# Side-chain changes in a minibinder against a peanut cystatin domain

A tyrosine near the C terminus of the target, a cystatin domain-containing protein from peanut (Arachis hypogaea), lies in a loop at the edge of a largely hydrophobic β-sheet. A 64-residue minibinder lays two helices across this sheet and loop. Every structure and binding effect described here is computed, not measured.

Target sequence: MATPSTEIIGGWNVIKDLSSPTVTEVAIFAIEKGSTDLKLERVLHGQSQVVSGFQYLLVLSATTGNESNKYLAIVLQPANKESELIFFAPYLI

Starting binder sequence: NLLNFTKKDFQEEFAKRREEAREIVAKEGAGDSDEEREEMYTMMLFEIARELLAIYMAAKAANQ

Modelled complex:
Amino acid sequence: MATPSTEIIGGWNVIKDLSSPTVTEVAIFAIEKGSTDLKLERVLHGQSQVVSGFQYLLVLSATTGNESNKYLAIVLQPANKESELIFFAPYLI
Amino acid sequence: NLLNFTKKDFQEEFAKRREEAREIVAKEGAGDSDEEREEMYTMMLFEIARELLAIYMAAKAANQ
């Protein structure tokens, strides 16, 4: 999915449609590779960059049982290759 | 290999920088709303992530 083009930060774009199928699929991938018990609740913030495919930075909320917490995820989605989880960790503000 | 920056290195450096960001937000955001502190923190985390990802990608390219 195209990211909004207006907020470039070092070649990165701020994602405006955080609920799009594309962003949701990336967030679910990150949770599945980065955890065992989490279910995606919502993507809260995101940025992406086009570099022979896409790179994504996401802040998302996810639940285990009734507990909801926020997480940071970094996903590489190379052109014509499987996605790779680089980093998944609690947001911990 | 001239550059070697693994996912473990990424994790360790991010955790260090994340703690530093928390301290900065607590100090510099003390007069701000919770929402403003969270926005500041998120932007700082994304900056850290972009920097470390650039290092990771450069190391990956140098090792091919």

Helix 1 follows the target from Glu84 to Leu92, while helix 2 runs from Tyr91 across Leu57 and Leu72 toward Trp12. Changes are always in the binder, and the residues they contact belong to the target. Each variant is built on and compared with the reference, the best design so far.

## 1. Positions 50 and 56

The first variant has tyrosine in place of Arg50 and valine in place of Tyr56, both in helix 2. Arg50 hydrogen-bonds to Gln47 and rests against Ile9, Trp12 and Leu57; Tyr56 hydrogen-bonds to Glu84 and touches Ile86. Computed binding goes down sharply, and the starting design remains the reference. Tyr50 keeps only Trp12 and Gln47, while the short valine has no lasting target contact. Either loss could be responsible.

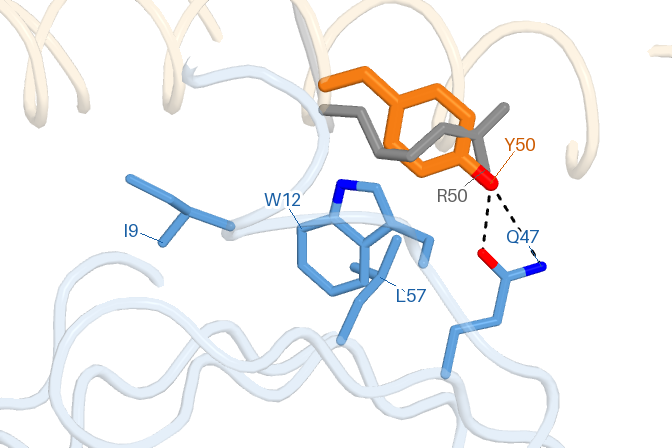
Tyrosine (orange, new) in place of Arg50 (gray, old), with target Ile9, Trp12, Gln47 and Leu57 in blue. Here and below, any dashes link polar atoms that lie close in one sampled model; the description keeps to bonds found in a majority of the models.

## 2. Positions 43 and 45

Glutamine in place of Met43, which grazes Ile9 and Gln47, accompanies aspartate in place of Leu45, which leans on Tyr91. Predicted affinity is essentially unchanged, and neither change is kept. Gln43 makes no regular contact, whereas Asp45 still touches Tyr91 and adds a hydrogen bond. This edge of the interface seems to tolerate polar side chains.

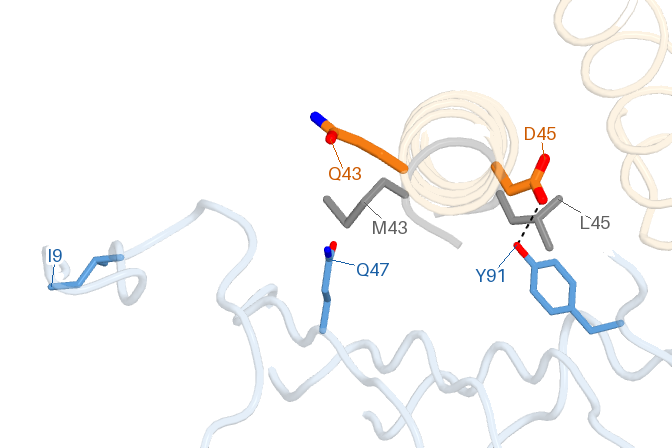
Aspartate in place of Leu45 and glutamine in place of Met43, with target Ile9, Gln47 and Tyr91.

## 3. Positions 10 and 11

Helix 1 receives methionine in place of Phe10 and histidine in place of Gln11. Phe10 contacts Ile74, Ile86 and Phe87; Gln11 lies against Phe87. The variant ranks higher and becomes the reference. Met10 gives up Ile74, but His11 adds a hydrogen bond to the backbone of Phe88, and the binder's Phe14 now reaches Ala89. A flexible methionine may let the helix settle against the strand, although its effect cannot be separated from the histidine's.

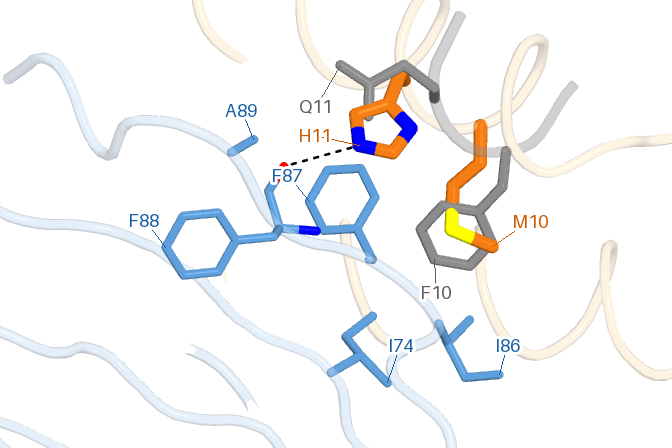
Methionine in place of Phe10 and histidine in place of Gln11, with target Ile74 and Ile86 through Ala89.

## 4. Positions 38 and 45

Here helix 2 carries serine in place of Glu38 and phenylalanine in place of Leu45. Both original residues touch Tyr91, and Glu38 also contacts Ile93 and forms a salt bridge with Lys70. Predicted affinity decreases, so the reference stands. Ser38 hydrogen-bonds to Tyr91 but cannot supply the salt bridge, and Phe45 leaves Tyr91 for Val59 and Leu72. The missing charge pair and the displaced packing are both plausible costs.

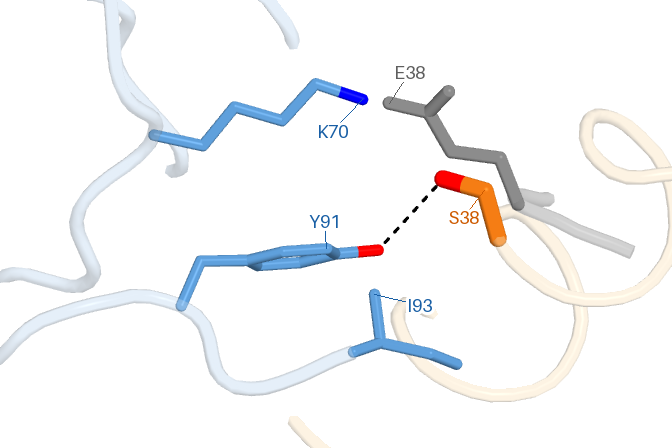
Serine in place of Glu38, with target Lys70, Tyr91 and Ile93.

## 5. Position 46

This variant has isoleucine in place of Phe46, whose ring spreads from the middle of helix 2 over His45 to Gln47, Leu57 to Val59, and Leu72. Computed binding goes up, and Ile46 is carried forward. It touches only Leu57 and Val59, but its binder neighbours gain packing: Thr42 with Tyr91, Ala49 with Leu72, and Arg50 with Leu57. The smaller side chain probably lets the helix sit better on the sheet.

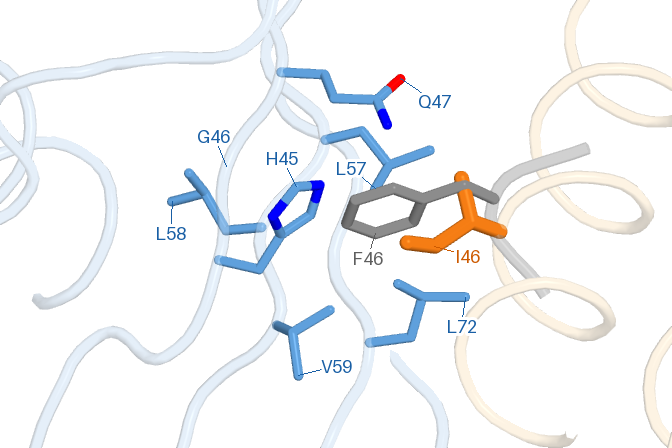
Isoleucine in place of Phe46, with target His45, Gln47, Leu57, Val59 and Leu72.

## 6. Positions 18 and 50

Phenylalanine in place of Arg18 is paired with histidine in place of Arg50. Arg18, in helix 1, hydrogen-bonds to the backbone of Pro90 and touches Leu92; Arg50 contacts Trp12, Gln47 and Leu57. The variant ranks far lower and is dropped. Phe18 lies against Tyr91 and Leu92 but cannot donate the hydrogen bond. His50, like the earlier tyrosine, keeps Gln47 and loses Leu57. A ring may be a poor substitute for arginine's long, flexible chain, though neither ring is tested alone.

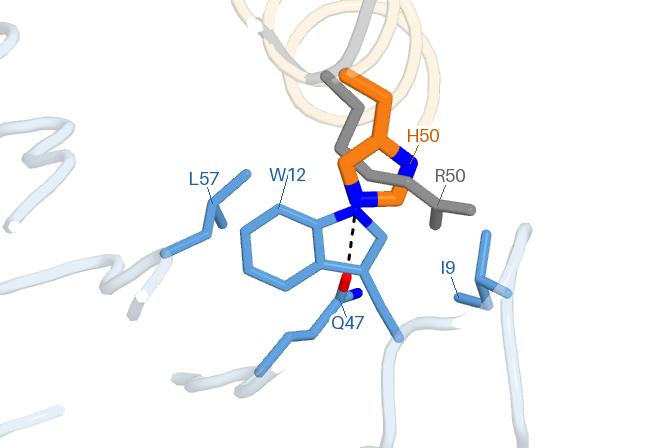
Histidine in place of Arg50, with target Ile9, Trp12, Gln47 and Leu57.

## 7. Positions 45 and 46

Next come isoleucine in place of Leu45, which touches Tyr91, and phenylalanine in place of Ile46, which covers Leu57 and Val59. Computed binding goes down, leaving the reference as it is. Ile45 adds Leu72 and Phe46 regains His45 through Gln47, but the binder's Thr42 no longer packs against Tyr91, nor Ala49 against Leu72. This partial reversal of variant 5 again suggests that the ring hinders its neighbours, though Ile45 may contribute.

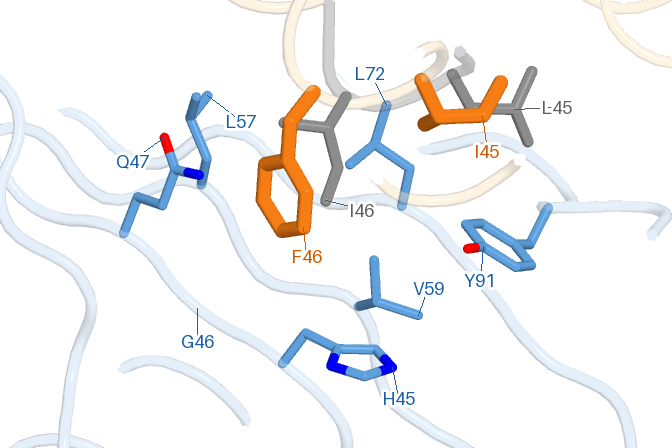
Phenylalanine in place of Ile46 and isoleucine in place of Leu45, with target His45, Gln47, Leu57, Val59, Leu72 and Tyr91.

## 8. Positions 10 and 14

Two helix 1 side chains trade positions, giving phenylalanine in place of Met10 and methionine in place of Phe14. Met10 touches Phe87, while Phe14 spans Leu72, Phe87 and Ala89. Predicted affinity decreases steeply, and the exchange is discarded. Phe10 recovers Ile74 and Ile86, but Met14 retains only Phe87, and the binder's His11 loses its backbone hydrogen bond. Where the ring sits appears to matter more than overall composition.

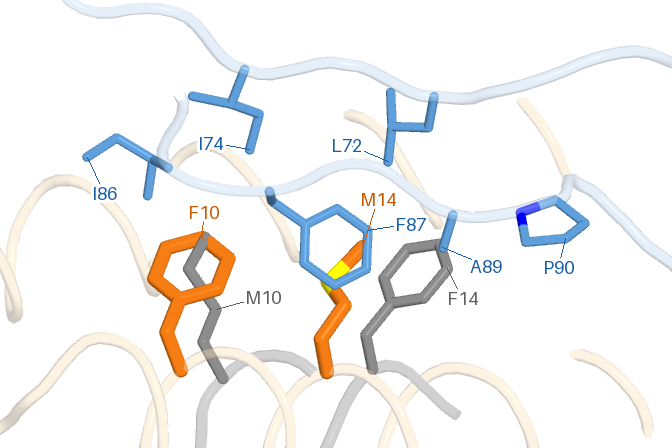
Phenylalanine in place of Met10 and methionine in place of Phe14, with target Leu72, Ile74, Ile86, Phe87, Ala89 and Pro90.

## 9. Positions 22 and 42

The changes are lysine in place of Arg22, which hydrogen-bonds from helix 1 to the backbone of Leu92, and leucine in place of Thr42, which both packs against and hydrogen-bonds to Tyr91. The variant ranks lower and is not kept. Lys22 only brushes Leu92, and Leu42 reaches Val59 but lacks a hydroxyl for Tyr91. The extra hydrophobic contact apparently fails to offset two lost hydrogen bonds.

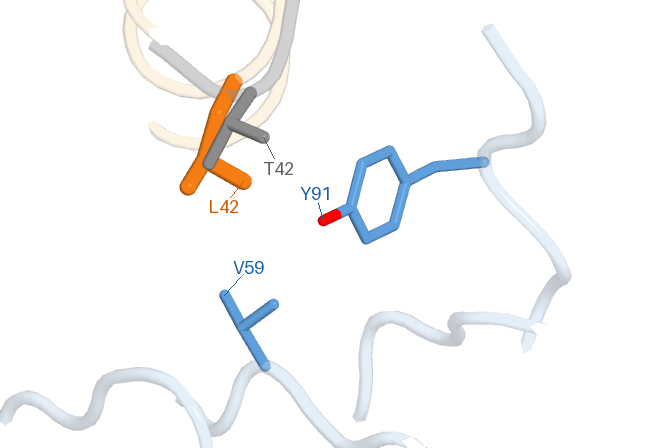
Leucine in place of Thr42, with target Val59 and Tyr91.

## 10. Position 49

Arginine in place of Ala49 alters a point where helix 2 meets Leu72. Computed binding goes down by a wide margin, and alanine stays. No reliable bound arrangement emerges, so new contacts cannot be assigned. A long, charged side chain probably finds neither room nor a partner on this hydrophobic patch.

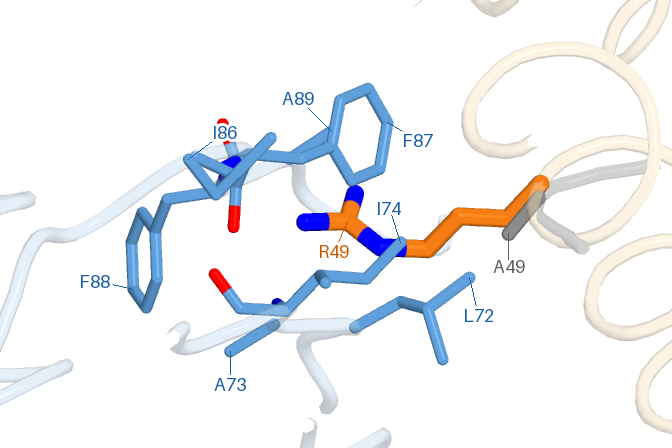
Arginine in place of Ala49, laid onto the earlier design's pose, with target Leu72 through Ile74 and Ile86 through Ala89.

## 11. Position 56

With tryptophan in place of Tyr56, the change falls on a residue that now touches only Ile86. The variant ranks about level with the reference, which is retained. Trp56 makes the same contact, so the larger ring seems to find no additional surface.

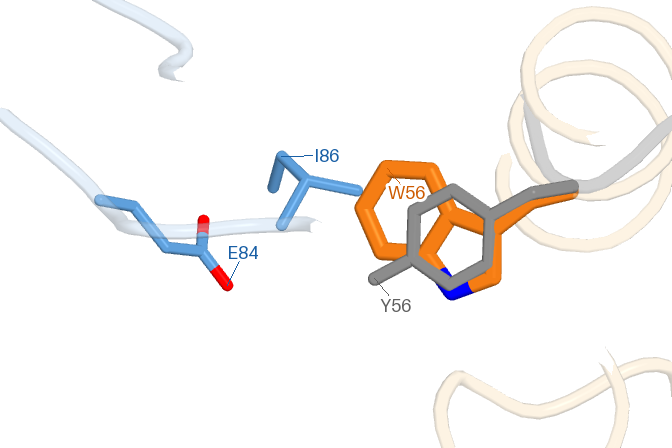
Tryptophan in place of Tyr56, with target Glu84 and Ile86.

## 12. Positions 10 and 14

This variant combines arginine in place of Met10, which touches Phe87, with isoleucine in place of Phe14, which also reaches Leu72 and Ala89. It ranks far lower and is set aside. Arg10 hydrogen-bonds to the backbone of Ile86, Ile14 keeps only Phe87, and the binder's Lys7 loses its contacts with Glu84 through Ile86. Arginine may displace the nearby lysine, compounding the thinner packing at position 14.

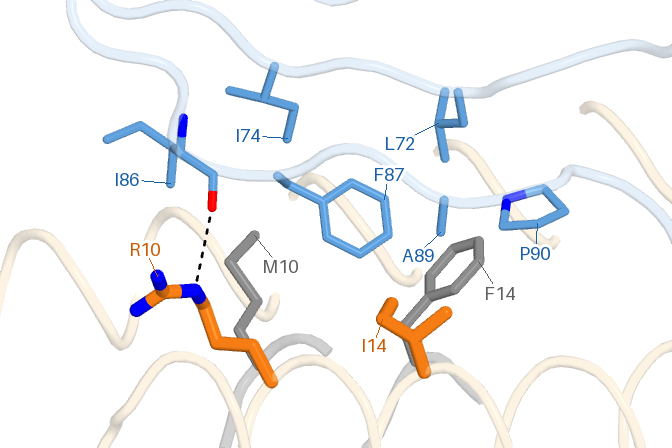
Isoleucine in place of Phe14 and arginine in place of Met10, with target Leu72, Ile74, Ile86, Phe87, Ala89 and Pro90.

## 13. Position 14

Methionine in place of Phe14 is now tested alone, at the contact with Leu72, Phe87 and Ala89. Predicted affinity decreases, and phenylalanine stays. Met14 again touches only Phe87, suggesting that a broad ring is needed to bridge the two strands. The drop is smaller than in variant 8, so Phe10 probably adds to the cost there.

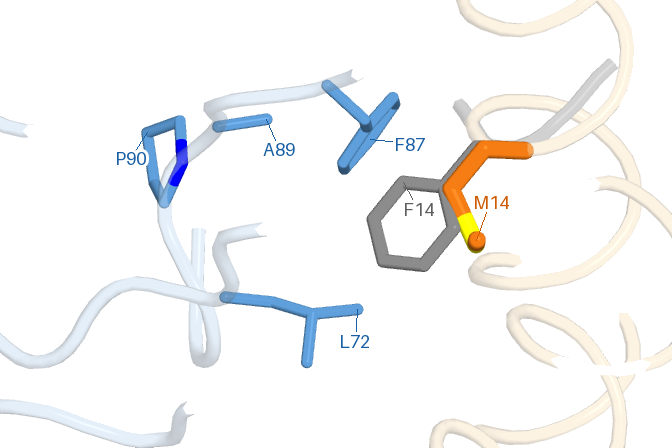
Methionine in place of Phe14, with target Leu72, Phe87, Ala89 and Pro90.

## 14. Positions 10 and 49

The binder takes lysine in place of Met10 and lysine in place of Ala49, residues that touch Phe87 and Leu72, respectively. Computed binding goes down heavily, and neither change survives. The model cannot place this binder with confidence. Given the result with arginine, a long, charged side chain at position 49 could suffice to explain this, leaving the role of Lys10 unresolved.

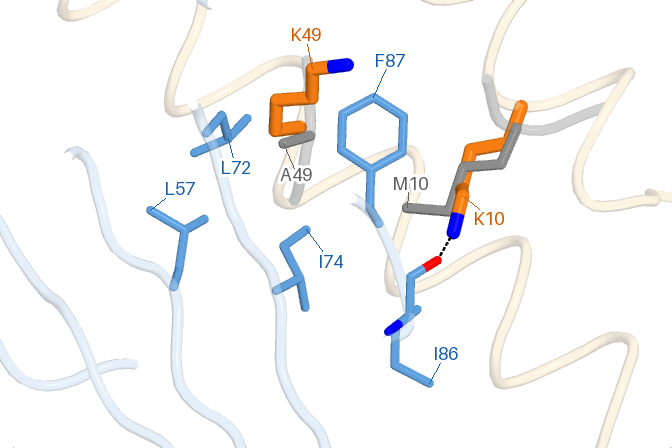
Lysine in place of both Ala49 and Met10, with target Leu57, Leu72, Ile74, Ile86 and Phe87.

## 15. Position 7

Early in helix 1, this variant has phenylalanine in place of Lys7. The lysine forms a salt bridge with Glu84, hydrogen-bonds to the backbone of Leu85 and rests on Ile86. The variant ranks lower, so Lys7 remains. Phe7 preserves only the Ile86 contact, which points to the two polar interactions as the likely loss.

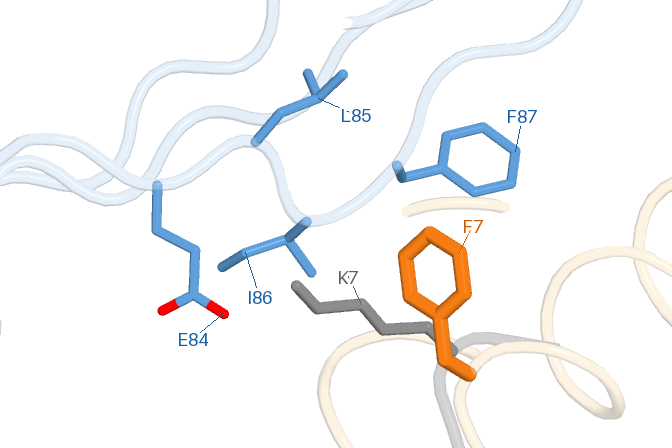
Phenylalanine in place of Lys7, with target Glu84 through Phe87.

## 16. Positions 22 and 57

Lysine in place of Arg22 now accompanies aspartate in place of Met57. Arg22 hydrogen-bonds to the backbone of Leu92, and Met57, late in helix 2, touches Leu76. Predicted affinity increases, making this the new reference. Unlike in variant 9, Lys22 keeps the hydrogen bond and packs against Leu92. Asp57 leaves Leu76 and only grazes Gln55, which the binder's Leu53 now contacts. The added packing may help, but neither change can be credited alone.

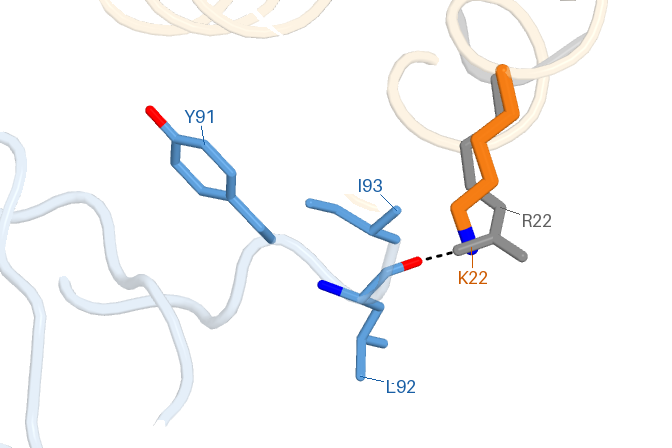
Lysine in place of Arg22, with target Tyr91, Leu92 and Ile93.

## 17. Positions 15 and 51

Glutamine in place of Ala15, in helix 1, is combined with aspartate in place of Glu51, in helix 2. Neither original residue has a persistent target contact. Computed binding holds steady, and the reference is unchanged. The new side chains also stay clear of the target, which presumably explains the indifference.

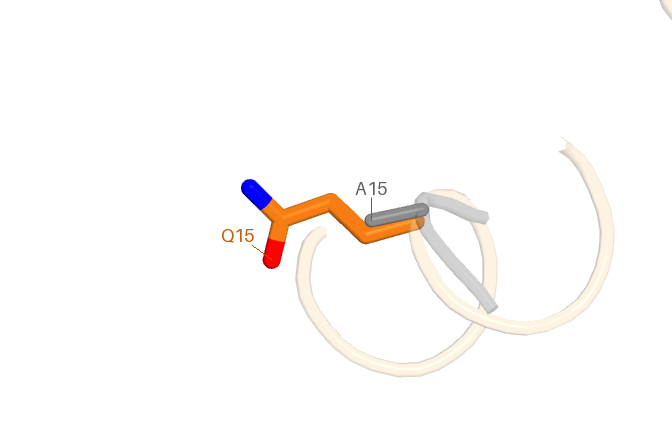
Glutamine in place of Ala15, with no target residue near enough to be drawn.

## 18. Position 7

Serine in place of Lys7 changes the side chain that engages Glu84, Leu85 and Ile86. Predicted affinity decreases, and the change is dropped. Ser7 hydrogen-bonds to the backbone of Ile86 but makes none of the lysine's interactions. Polarity alone seems insufficient without the length and charge to pair with Glu84.

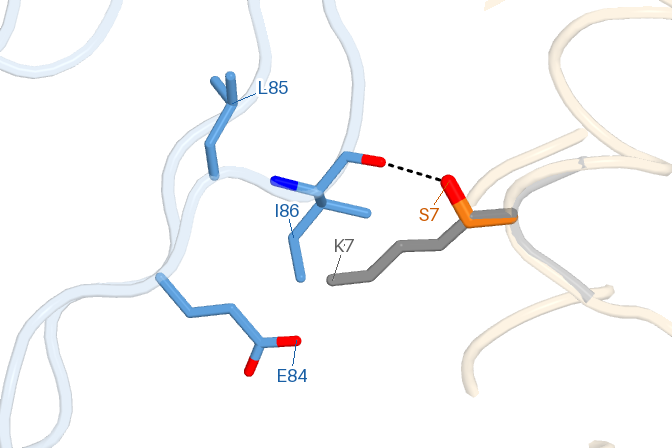
Serine in place of Lys7, with target Glu84, Leu85 and Ile86.

## 19. Positions 7 and 42

This variant has arginine in place of Lys7, the partner of Glu84 through Ile86, and tryptophan in place of Thr42, which hydrogen-bonds to and touches Tyr91. It ranks lower, and the reference holds. Arg7 reproduces the lysine's contacts, while Trp42 spreads over His45, Val59 and Tyr91 without the hydrogen bond. Suspicion falls on the tryptophan, since leucine loses the same bond, but neither is tested alone.

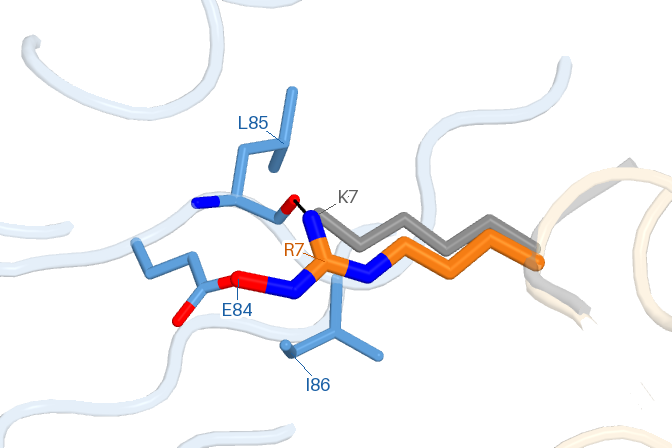
Arginine in place of Lys7, with target Glu84, Leu85 and Ile86.

## The resulting design

Variant 16 is the best overall. It carries Met10, His11, Lys22, Ile46 and Asp57, ranks far higher than the starting design, and has a confidently predicted interface.

Final binder sequence: NLLNFTKKDMHEEFAKRREEAKEIVAKEGAGDSDEEREEMYTMMLIEIARELLAIYDAAKAANQ

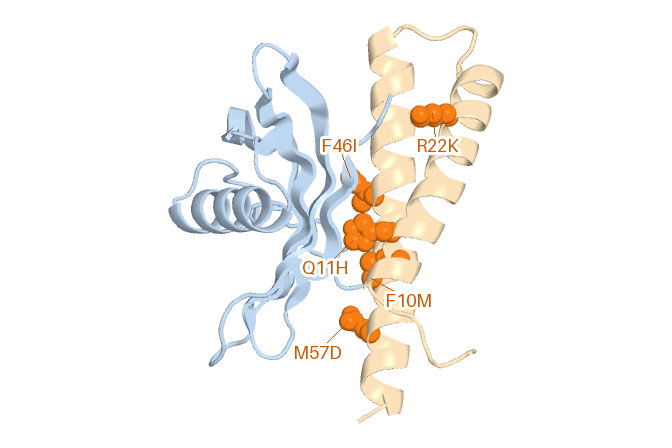
The final complex, with the target in pale blue, the binder in pale orange and the side chains that differ from the start as orange spheres.

## What the predictions favor

Over the hydrophobic sheet, the predictions favor side chains of well-matched size: phenylalanine at binder position 14 against target Phe87 and Ala89, isoleucine at 46 against Leu57 and Val59, and alanine at 49 against Leu72. Each is supported by a single change. Methionine at 10 with histidine at 11 suits the strand from Ile86 to Phe88.

Around this core, they favor polar partners: a long, positive side chain at 7 for target Glu84 and, on evidence from paired changes, arginine at 18 and lysine at 22 for the backbone of Pro90 and Leu92, glutamate at 38 for Lys70, threonine at 42 for Tyr91, and arginine at 50 for Gln47 and Leu57. Tyr41 and Leu53 also contact the target but are untested. Positions 15, 43 and 51 appear permissive, and either tyrosine or tryptophan serves at 56.

The clearest things to avoid are a long, charged residue at 49, phenylalanine at 46, and loss of the ring at 14 or the charge at 7. Rings at 50 and bulky hydrophobic residues at 42 are also suspect. A side chain that touches more of this target does not necessarily improve predicted binding, especially when it costs a hydrogen bond or a neighbour's packing.